Mutants of an antibody Fv designed against Endonuclease III

The target was Endonuclease III from a Candidatus Bathyarchaeota archaeon: MIPIDRHINRIAHRTGIVEGNAGYDEVRRRLEEAADEDQYLDIHLALIQFGREICRARNPRCSECFLRDLCPTFQERQEKNAANEIGAAAGI

The starting Fv, with each chain numbered sequentially, was: VH: QVQLVESGGGVVQPGRSLRLSCAASGFTVRYNSIHWVRQAPGKGLEWVAVIGGIIRFQSYIESVKGRFTISRDNSKNTLYLQMNSLRVEDTAVYYCALRRYYVDPSSYNWGQGTLVTVSS VL: DVVMTQSPLSLAVTLGQPASISCRSTQSLLDDDDDTYLNWFQQRPGQSPRRLIYKASNRDSGVPDRFSGSESGTDFTLKISRVEAEDVGLYYCMQDLQKPYTFGQGTKVEIK

Co-folded model of the target and the binder:
């Protein structure tokens, strides 16, 4: 069983591993479906550390994130940033 | 040792289909982002698509949307690129490429490529 | 789409001499943390591409220190301090900040 802390919950929602209002049990189930039981502790510890160092609550280091290419949160940020740059240039 | 091996290329007529395979070893496709990149003969590199595993996400360049579909078979540790309604401009060497986090989070590993020729 | 423009498209260099390749982006490649999403790839004749540089200036694992990258705004430069015979091939800059990811046209490096 993979325990779900606040870091793992944030990662799962940001990356789209779960959708919408998914709770603790849905997050745990989705992660356990993707892993072998003998990997649960390693995955748990790795995701906590990833949430502390990379997918941080504030100022995530998306450039270091192996999920960046797939992450809807990162994609939305870059689409917003690009729109702001275009608007600034166009607005003069 | 991480390896990616593409297969399934060949010569086909416009409007036909091909299915490319990307067989992975030394890592599991389930947890990683896998990219397709192509290179037309004598031309530059063009990124085509990406697929995730645990994240159910796919993205394609506009010129192949609706025609190309990436899928995966986790039991065979293999990705597929289904290419329908092929056009002459799809002629290229097709590479699959991996971005890995746990070994070198910035590194890409590439296959050797497979040639697709679309001509009448 | 972000357009990446390389120059020169072809470069002939004497062994042991420096080489320099420029790349320009139509948009900023910085994220909110000022990380730069610019990569340099090498493709030797008959081989698959290999990444040399990421984040504009960081060498990938196993890349010789004669390769270096720099940035100034939206202008990027790959330098080879002393060209060796194995450096022959195609070089591409590539942005991976915004989809679709895009490459420059490529620069062919040859020994003269």
């Amino acid at each position: 069983m993979i325990p779900i802390d606040r870091h793992i919950n944030r990662i799962a929602h940001r990356t789209g591993i779960v959708e919408g209002n998914a709770g603790y049990d849905e997050v745990r189930r989705r992660l356990e479906e993707a892993a072998d039981e003998d990997q649960y502790l390693d995955i748990h510890l790795a995701l906590i550390q990833f949430g502390r160092e990379i997918c941080r609550a504030r100022n995530p280091r998306c450039s270091e994130c192996f999920l960046r290419d797939l992450c809807p949160t990162f994609q939305e940020r870059q689409e917003k940033n690009a729109a702001n740059e275009i608007g600034a240039a166009a607005g003069i | 040792q991480v390896q990616l091996v593409e297969s399934g290329g060949g010569v086909v007529q416009p409007g036909r289909s091909l299915r490319l395979s990307c067989a992975a070893s030394g890592f599991t496709v389930r947890y990683n982002s896998i990219h397709w990149v192509r290179q037309a003969p004598g031309k530059g590199l063009e990124w085509v698509a990406v697929i995730g595993g645990i994240i159910r996400f796919q993205s394609y360049i506009e010129s192949v949307k609706g025609r190309f579909t990436i899928s995966r078979d986790n039991s065979k540790n293999t990705l597929y690129l289904q290419m329908n309604s092929l056009r002459v401009e799809d002629t290229a060497v097709y590479y699959c490429a991996l971005r890995r986090y746990y070994v070198d989070p910035s590194s890409y590993n590439w296959g050797q490529g497979t040639l697709v020729t679309v001509s009448s | 789409d972000v357009v990446m423009t390389q120059s020169p498209l072809s470069l002939a260099v004497t062994l042991g001499q420096p080489a320099s390749i420029s790349c320009r982006s139509t948009q900023s490649l910085l994220d909110d943390d000022d990380d730069t999403y610019l990569n340099w790839f090498q493709q030797r004749p008959g081989q698959s591409p290999r990444r040399l540089i990421y984040k504009a200036s960081n060498r990938d694992s196993g890349v010789p220190d004669r390769f270096s990258g720099s940035e100034s705004g939206t202008d990027f430069t790959l330098k080879i301090s002393r060209v060796e015979a194995e450096d022959v091939g195609l070089y591409y800059c590539m942005q991976d900040l915004q989809k679709p990811y895009t490459f420059g046209q490529g620069t062919k490096v040859e020994i003269k």

All structures and outcomes described here were computed, and none was measured in an experiment.

The first mutant carried heavy p.Ser33His in CDR-H1. The serine's contacts were unknown, because the starting design could not be placed reliably on the target. Our model estimated that the mutation diminished binding, and the parent, meaning the best design so far, was retained. The histidine's placement was also uncertain, leaving the loss unexplained.

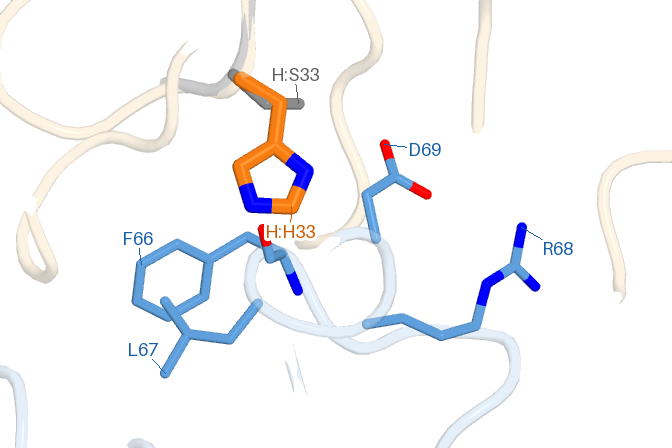
Heavy p.Ser33His with target Phe66 to Asp69, the parent overlaid on the mutant, showing the old side chain in gray, the new in orange and target residues in blue. The close-ups each come from a single predicted structure, whose polar contacts are dashed; the description keeps to bonds found in a majority of the models.

Heavy p.Tyr101Met replaced a CDR-H3 tyrosine whose partners were undefined. For this mutant, predicted binding stayed about where it was, and the parent was kept. The methionine lay against target Phe66, a reasonable pairing of nonpolar groups that brought no clear advantage.

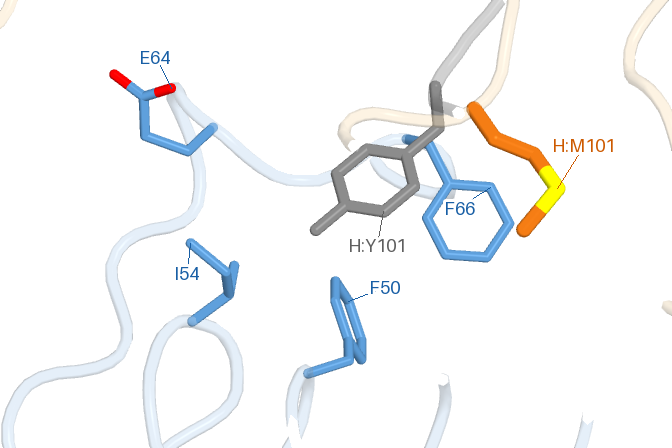
Heavy p.Tyr101Met with target Phe50, Ile54, Glu64 and Phe66.

Light p.Lys99Tyr exchanged a CDR-L3 lysine, also without assignable contacts, for a neutral aromatic residue. Predicted affinity went down, and the mutation was dropped. The modelled complex was too uncertain to show whether lost charge or added bulk mattered.

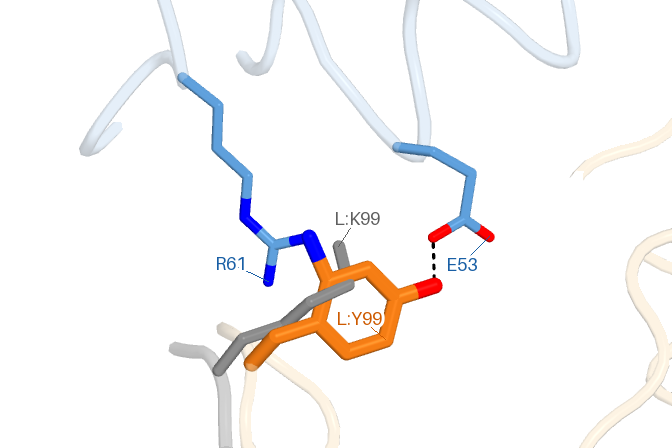
Light p.Lys99Tyr, parent overlaid, with target Glu53 and Arg61.

Heavy p.Tyr31Lys put a positive charge in CDR-H1, in place of a ring with no established partner. This variant was predicted to bind less tightly than the parent and was set aside. The lysine's contacts were unresolved, although losing a broad nonpolar surface may have contributed.

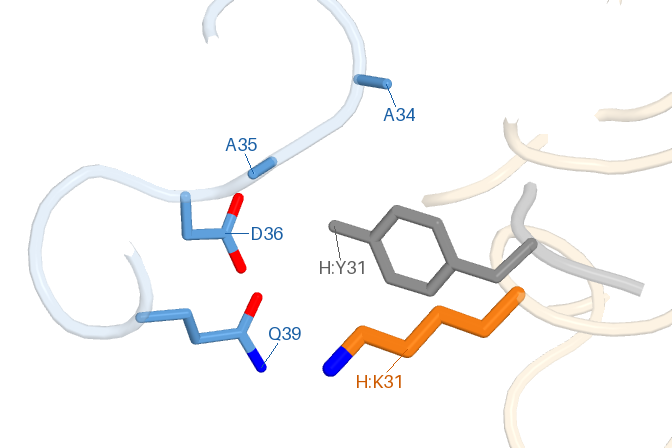
Heavy p.Tyr31Lys with target Ala34, Ala35, Asp36 and Gln39.

Light p.Leu97Thr and p.Gln98Tyr together altered adjacent CDR-L3 residues whose interactions were unknown. Incorporating both was predicted to reduce affinity, so neither was kept. No dependable binding arrangement emerged, and the effects of the two could not be separated.

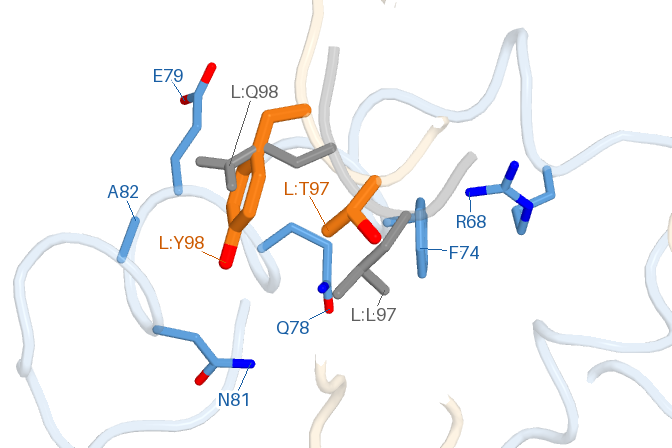
Light p.Leu97Thr and p.Gln98Tyr with target Arg68, Phe74, Gln78 and Asn81.

Light p.Tyr37Gln replaced a CDR-L1 ring of undetermined contacts with a flexible amide. The model estimated that this diminished binding, and the parent stood. The glutamine could not be located reliably against the target, so a need for the ring was only a tentative inference.

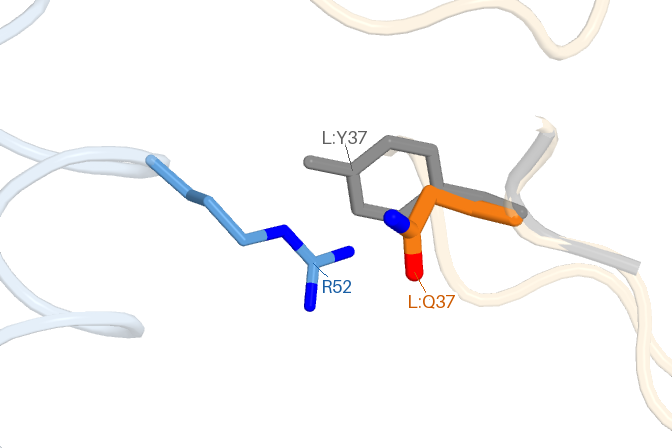
Light p.Tyr37Gln, parent overlaid, with target Arg52.

The next mutant combined heavy p.Tyr101Val in CDR-H3 with light p.Tyr37Asn in CDR-L1, where neither tyrosine had defined partners. With this pair, predicted binding got worse, and both were discarded. The new contacts were equally unclear. The result agreed with the earlier amide substitution at light position 37, but the valine could also have been responsible.

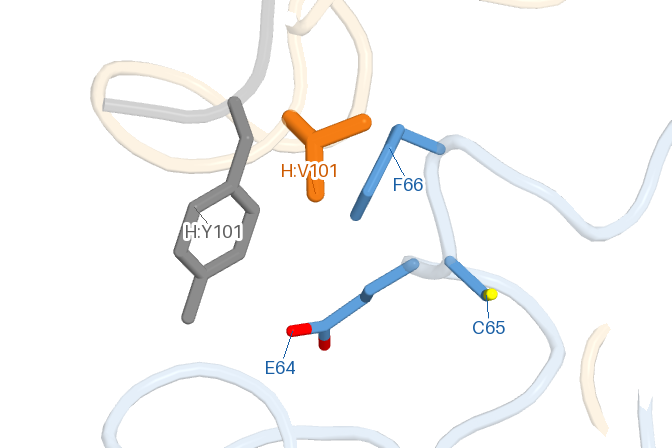
Heavy p.Tyr101Val, parent overlaid, with target Glu64, Cys65 and Phe66.

Light p.Lys55Tyr removed a positive charge from CDR-L2, at a site whose relation to the target was unsettled. Computed affinity fell, and the parent was retained. Loss of a useful charge was one possible cause, but the mutant gave no trustworthy contacts to confirm it.

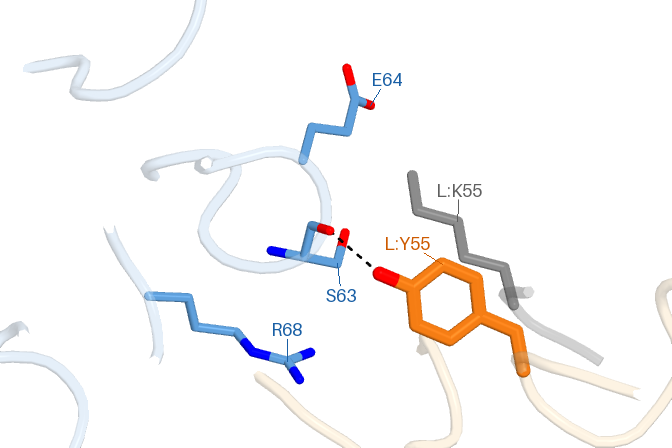
Light p.Lys55Tyr with target Ser63, Glu64 and Arg68.

Heavy p.Ser33Asp made the CDR-H1 serine, still without known partners, acidic. The variant was expected to bind less tightly than the parent and was not kept. Its orientation remained doubtful. Since histidine had also been unfavorable, the position may prefer a small, neutral residue.

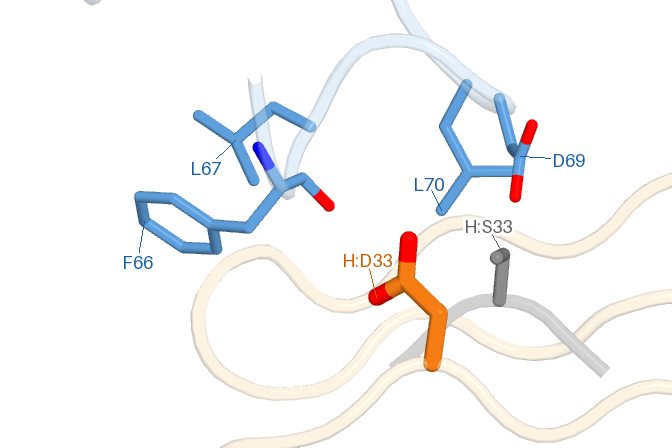
Heavy p.Ser33Asp with target Phe66, Leu67, Asp69 and Leu70.

Heavy p.Arg99Tyr replaced an arginine of unresolved contacts near the start of CDR-H3. Introducing the tyrosine reduced predicted affinity, leaving the parent in place. The missing positive charge may have mattered, though the complex was too poorly defined to tell.

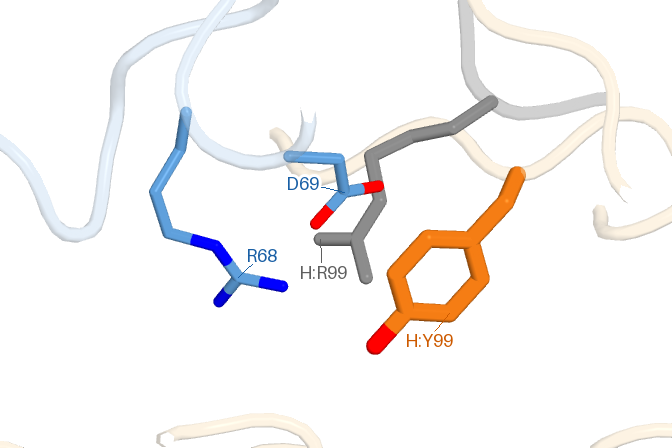
Heavy p.Arg99Tyr with target Arg68 and Asp69.

Heavy p.Phe57Asp exchanged a CDR-H2 phenylalanine, likewise without assigned contacts, for a short acidic residue. Our model estimated that the mutation boosted binding, and this mutant became the parent. The Fv could now be placed on the target, with the aspartate resting against target Leu70. That contact alone hardly explained the gain. Possibly the bulky ring had hindered the loop's approach, whereas a small polar group was easier to accommodate.

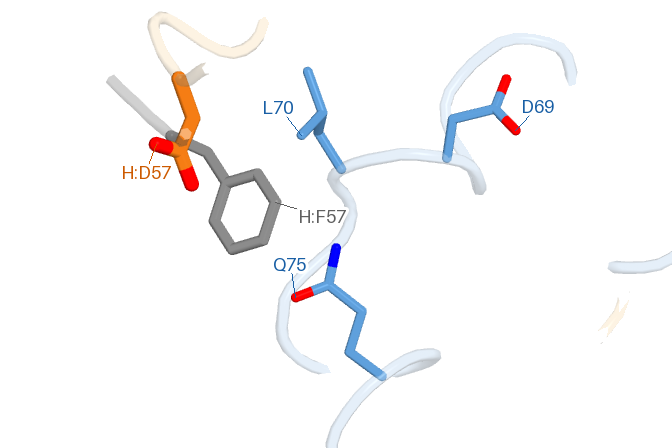
Heavy p.Phe57Asp with target Asp69, Leu70 and Gln75.

Light p.Lys55Arg was made in this new parent, where the CDR-L2 lysine lay against target Ser63 and Glu64, hydrogen bonding to the former and forming a salt bridge with the latter. With arginine, modelled binding stayed about level, and the lysine was retained. The arginine preserved only the salt bridge. Taken with the earlier tyrosine mutant, this suggested that positive charge was the main requirement here.

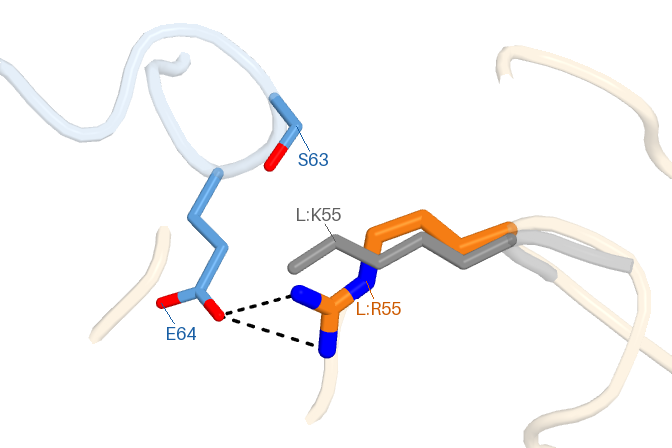
Light p.Lys55Arg with target Ser63 and Glu64.

Heavy p.Arg99Tyr was then tested in the same background. The arginine formed a salt bridge with target Asp69 and a hydrogen bond to the backbone of target Cys65, while lying near the similarly charged target Arg68. Predicted affinity went down sharply, and the mutation was rejected. The Fv no longer had a reliable placement. The arginine's polar bonds probably anchored CDR-H3 and outweighed any repulsion from the nearby positive charge.

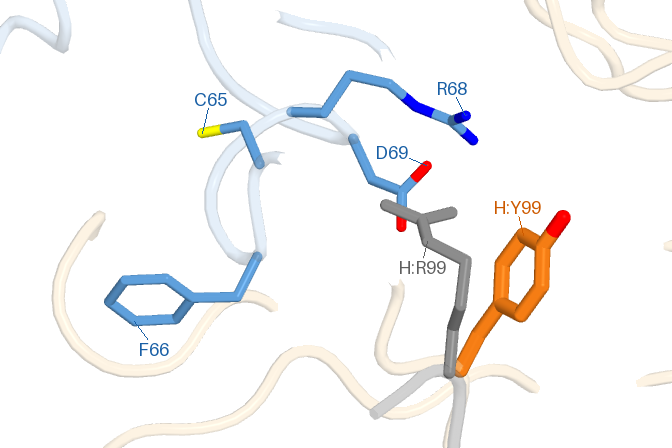
Heavy p.Arg99Tyr with target Cys65, Phe66, Arg68 and Asp69.

Heavy p.Tyr102Leu changed a CDR-H3 tyrosine that only grazed target Glu64. The variant was predicted to bind more tightly than the parent and replaced it. The leucine packed against target Phe50 and Phe66. A compact, branched hydrocarbon probably fitted this aromatic patch better than the longer tyrosine, shielding nonpolar surface from water without having to bury a hydroxyl.

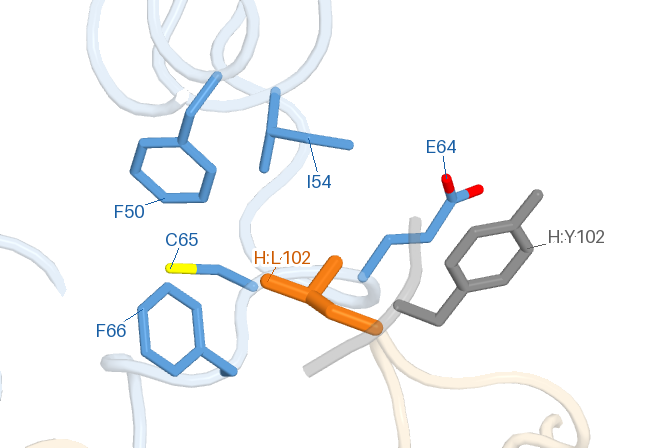
Heavy p.Tyr102Leu with target Phe50, Ile54, Glu64 and Phe66.

Heavy p.Gln58Ser in CDR-H2 was combined with heavy p.Val103Gly in CDR-H3. The glutamine had brushed target Leu70, and the valine had no consistent target contact. Incorporating the pair was predicted to boost affinity, and both were carried forward. The serine remained marginal at target Leu70, and the glycine found no steady partner. Elsewhere, heavy Arg99 regained its hydrogen bond to the target Cys65 backbone, and heavy Arg100 settled against target Glu64 and Phe66. Heavy Arg30 lost a salt bridge to target Asp36, and heavy Ile54 left target Leu67. The smaller residues may have let the loops reseat, but neither mutation could be credited alone.

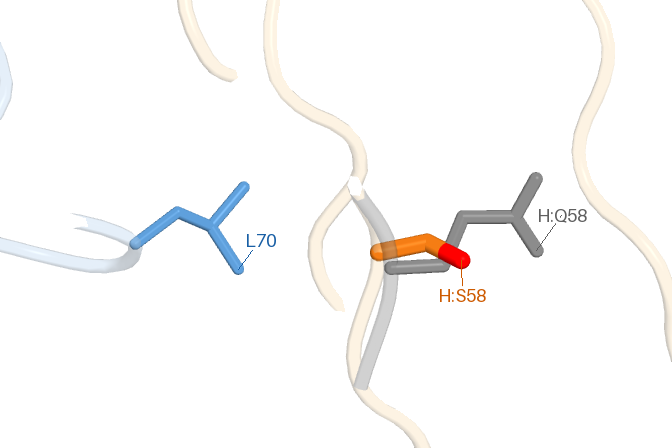
Heavy p.Gln58Ser with target Leu70.

Heavy p.Ser58Gly removed the side chain of that serine, which scarcely reached target Leu70. The model estimated that this greatly diminished binding, and the serine stayed. The glycine made a similarly faint contact, but other interactions shifted. Heavy Tyr31 lost its hydrogen bond to the target Asp36 backbone and met target Ala34, while heavy Arg30 traded packing against target Asp36 for a salt bridge. Heavy Ile54 left target Phe66, and heavy Arg56 approached the positive charge of target Arg30. Glycine's backbone freedom may have loosened CDR-H2 and disturbed its neighbors.

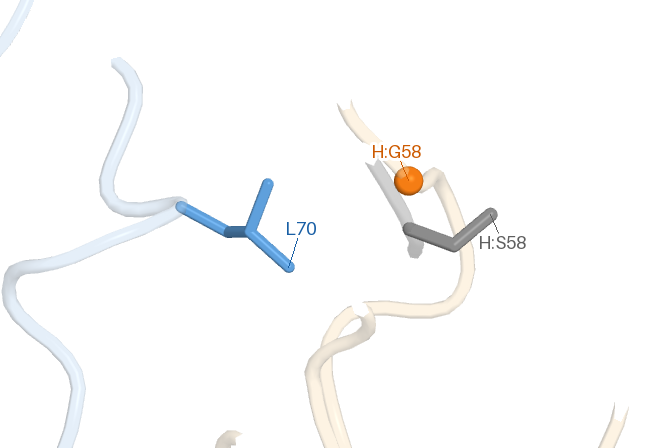
Heavy p.Ser58Gly with target Leu70.

Light p.Asp32Asn neutralized a CDR-L1 aspartate that formed a salt bridge with target Arg77. In this case, predicted binding remained about where it was, and the parent was kept. The asparagine lay against target Arg77 and hydrogen bonded to target Asn81. Light Asp31 took over the salt bridge and gained a hydrogen bond to target Gln78. Hydrogen bonds from the light Leu30 backbone to target Asn81 and from light Lys55 to target Ser63 were lost. The gains and losses apparently balanced, helped by a spare acidic residue in the loop.

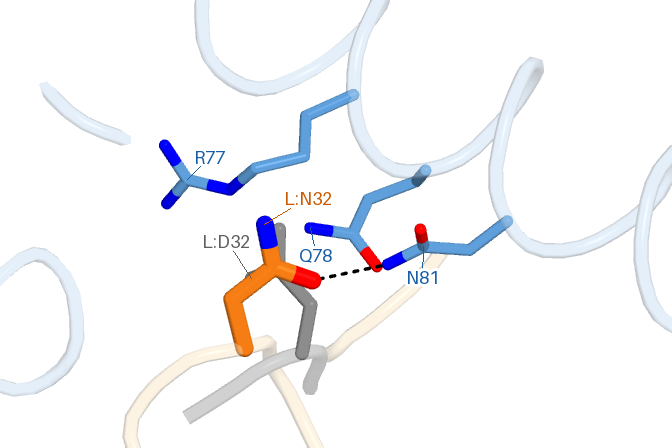
Light p.Asp32Asn with target Arg77, Gln78 and Asn81.

Heavy p.Tyr31Leu replaced a CDR-H1 tyrosine that contacted target Ala35, Gln39 and Ile43 and hydrogen bonded to target Gln39 and the Asp36 backbone. The variant was expected to bind about as tightly as the parent and was not adopted. The leucine touched target Ala34. Heavy Arg30 exchanged its packing against target Asp36 for a salt bridge and bonded to the target Ala35 backbone. Heavy Ile54 gained a backbone hydrogen bond to target Arg30 but left target Phe66, and heavy Ile55 left target Cys71. The new polar bonds may have compensated, making a nonpolar replacement tolerable where lysine, in an earlier parent, had not been.

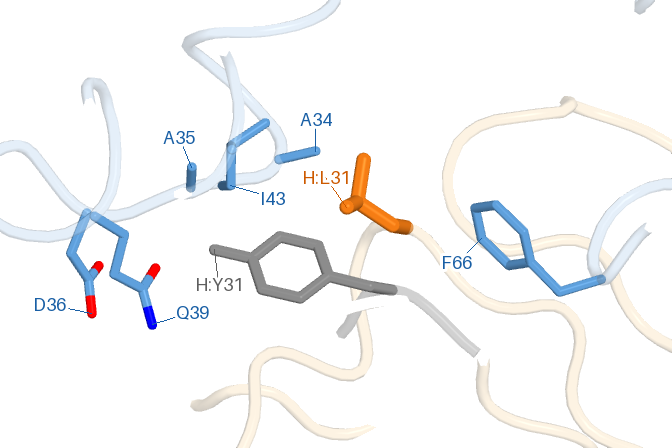
Heavy p.Tyr31Leu with target Ala34, Ala35, Asp36, Gln39 and Ile43.

The best design overall carried heavy p.Phe57Asp, p.Gln58Ser, p.Tyr102Leu and p.Val103Gly. It was predicted to bind far better than the starting Fv, and its interface was modelled with moderate confidence. Its sequence was: VH: QVQLVESGGGVVQPGRSLRLSCAASGFTVRYNSIHWVRQAPGKGLEWVAVIGGIIRDSSYIESVKGRFTISRDNSKNTLYLQMNSLRVEDTAVYYCALRRYLGDPSSYNWGQGTLVTVSS VL: DVVMTQSPLSLAVTLGQPASISCRSTQSLLDDDDDTYLNWFQQRPGQSPRRLIYKASNRDSGVPDRFSGSESGTDFTLKISRVEAEDVGLYYCMQDLQKPYTFGQGTKVEIK

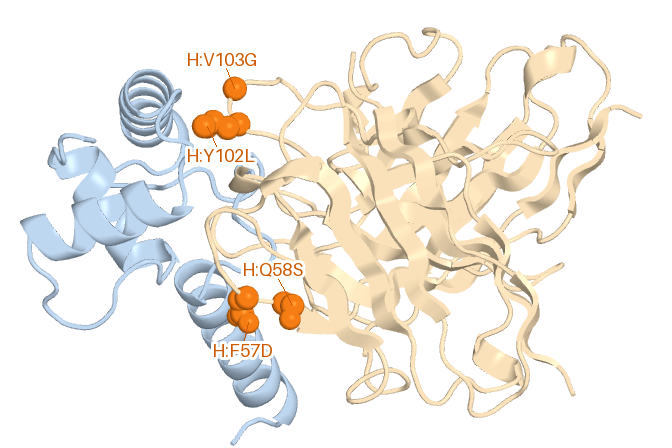
The whole final complex, with the target in pale blue, the Fv in pale orange and side chains that differ from the start as orange spheres.

Overall, the predictions favored complementary charges around the target loop from Ser63 to Cys71. Heavy Arg99 paired with target Asp69, which also accepted hydrogen bonds from heavy His35 and light Tyr101. Lysine or arginine at light position 55 met target Glu64, and light Asp96 met target Arg68. Beyond the loop, an acidic CDR-L1 engaged target Arg77 and tolerated the loss of one charge.

The favored design also covered the target's nonpolar surfaces, with heavy Leu102 on target Ala46, Phe50 and Phe66, heavy Ile54 on target Ile17 and Phe66, and heavy Ile55 on target Leu67 and Leu70. Light Tyr37 lay across target Ser63, Arg68 and Phe74, and tyrosine or leucine served at heavy position 31. In the heavy chain, the predictions preferred aspartate to phenylalanine at 57, and favored serine at 58 together with glycine at 103. They weighed most strongly against tyrosine at heavy 99 and glycine at heavy 58. In the less certain starting background, they also disfavored histidine or aspartate at heavy 33, lysine at heavy 31, glutamine at light 37, and tyrosine at light 55 or 99.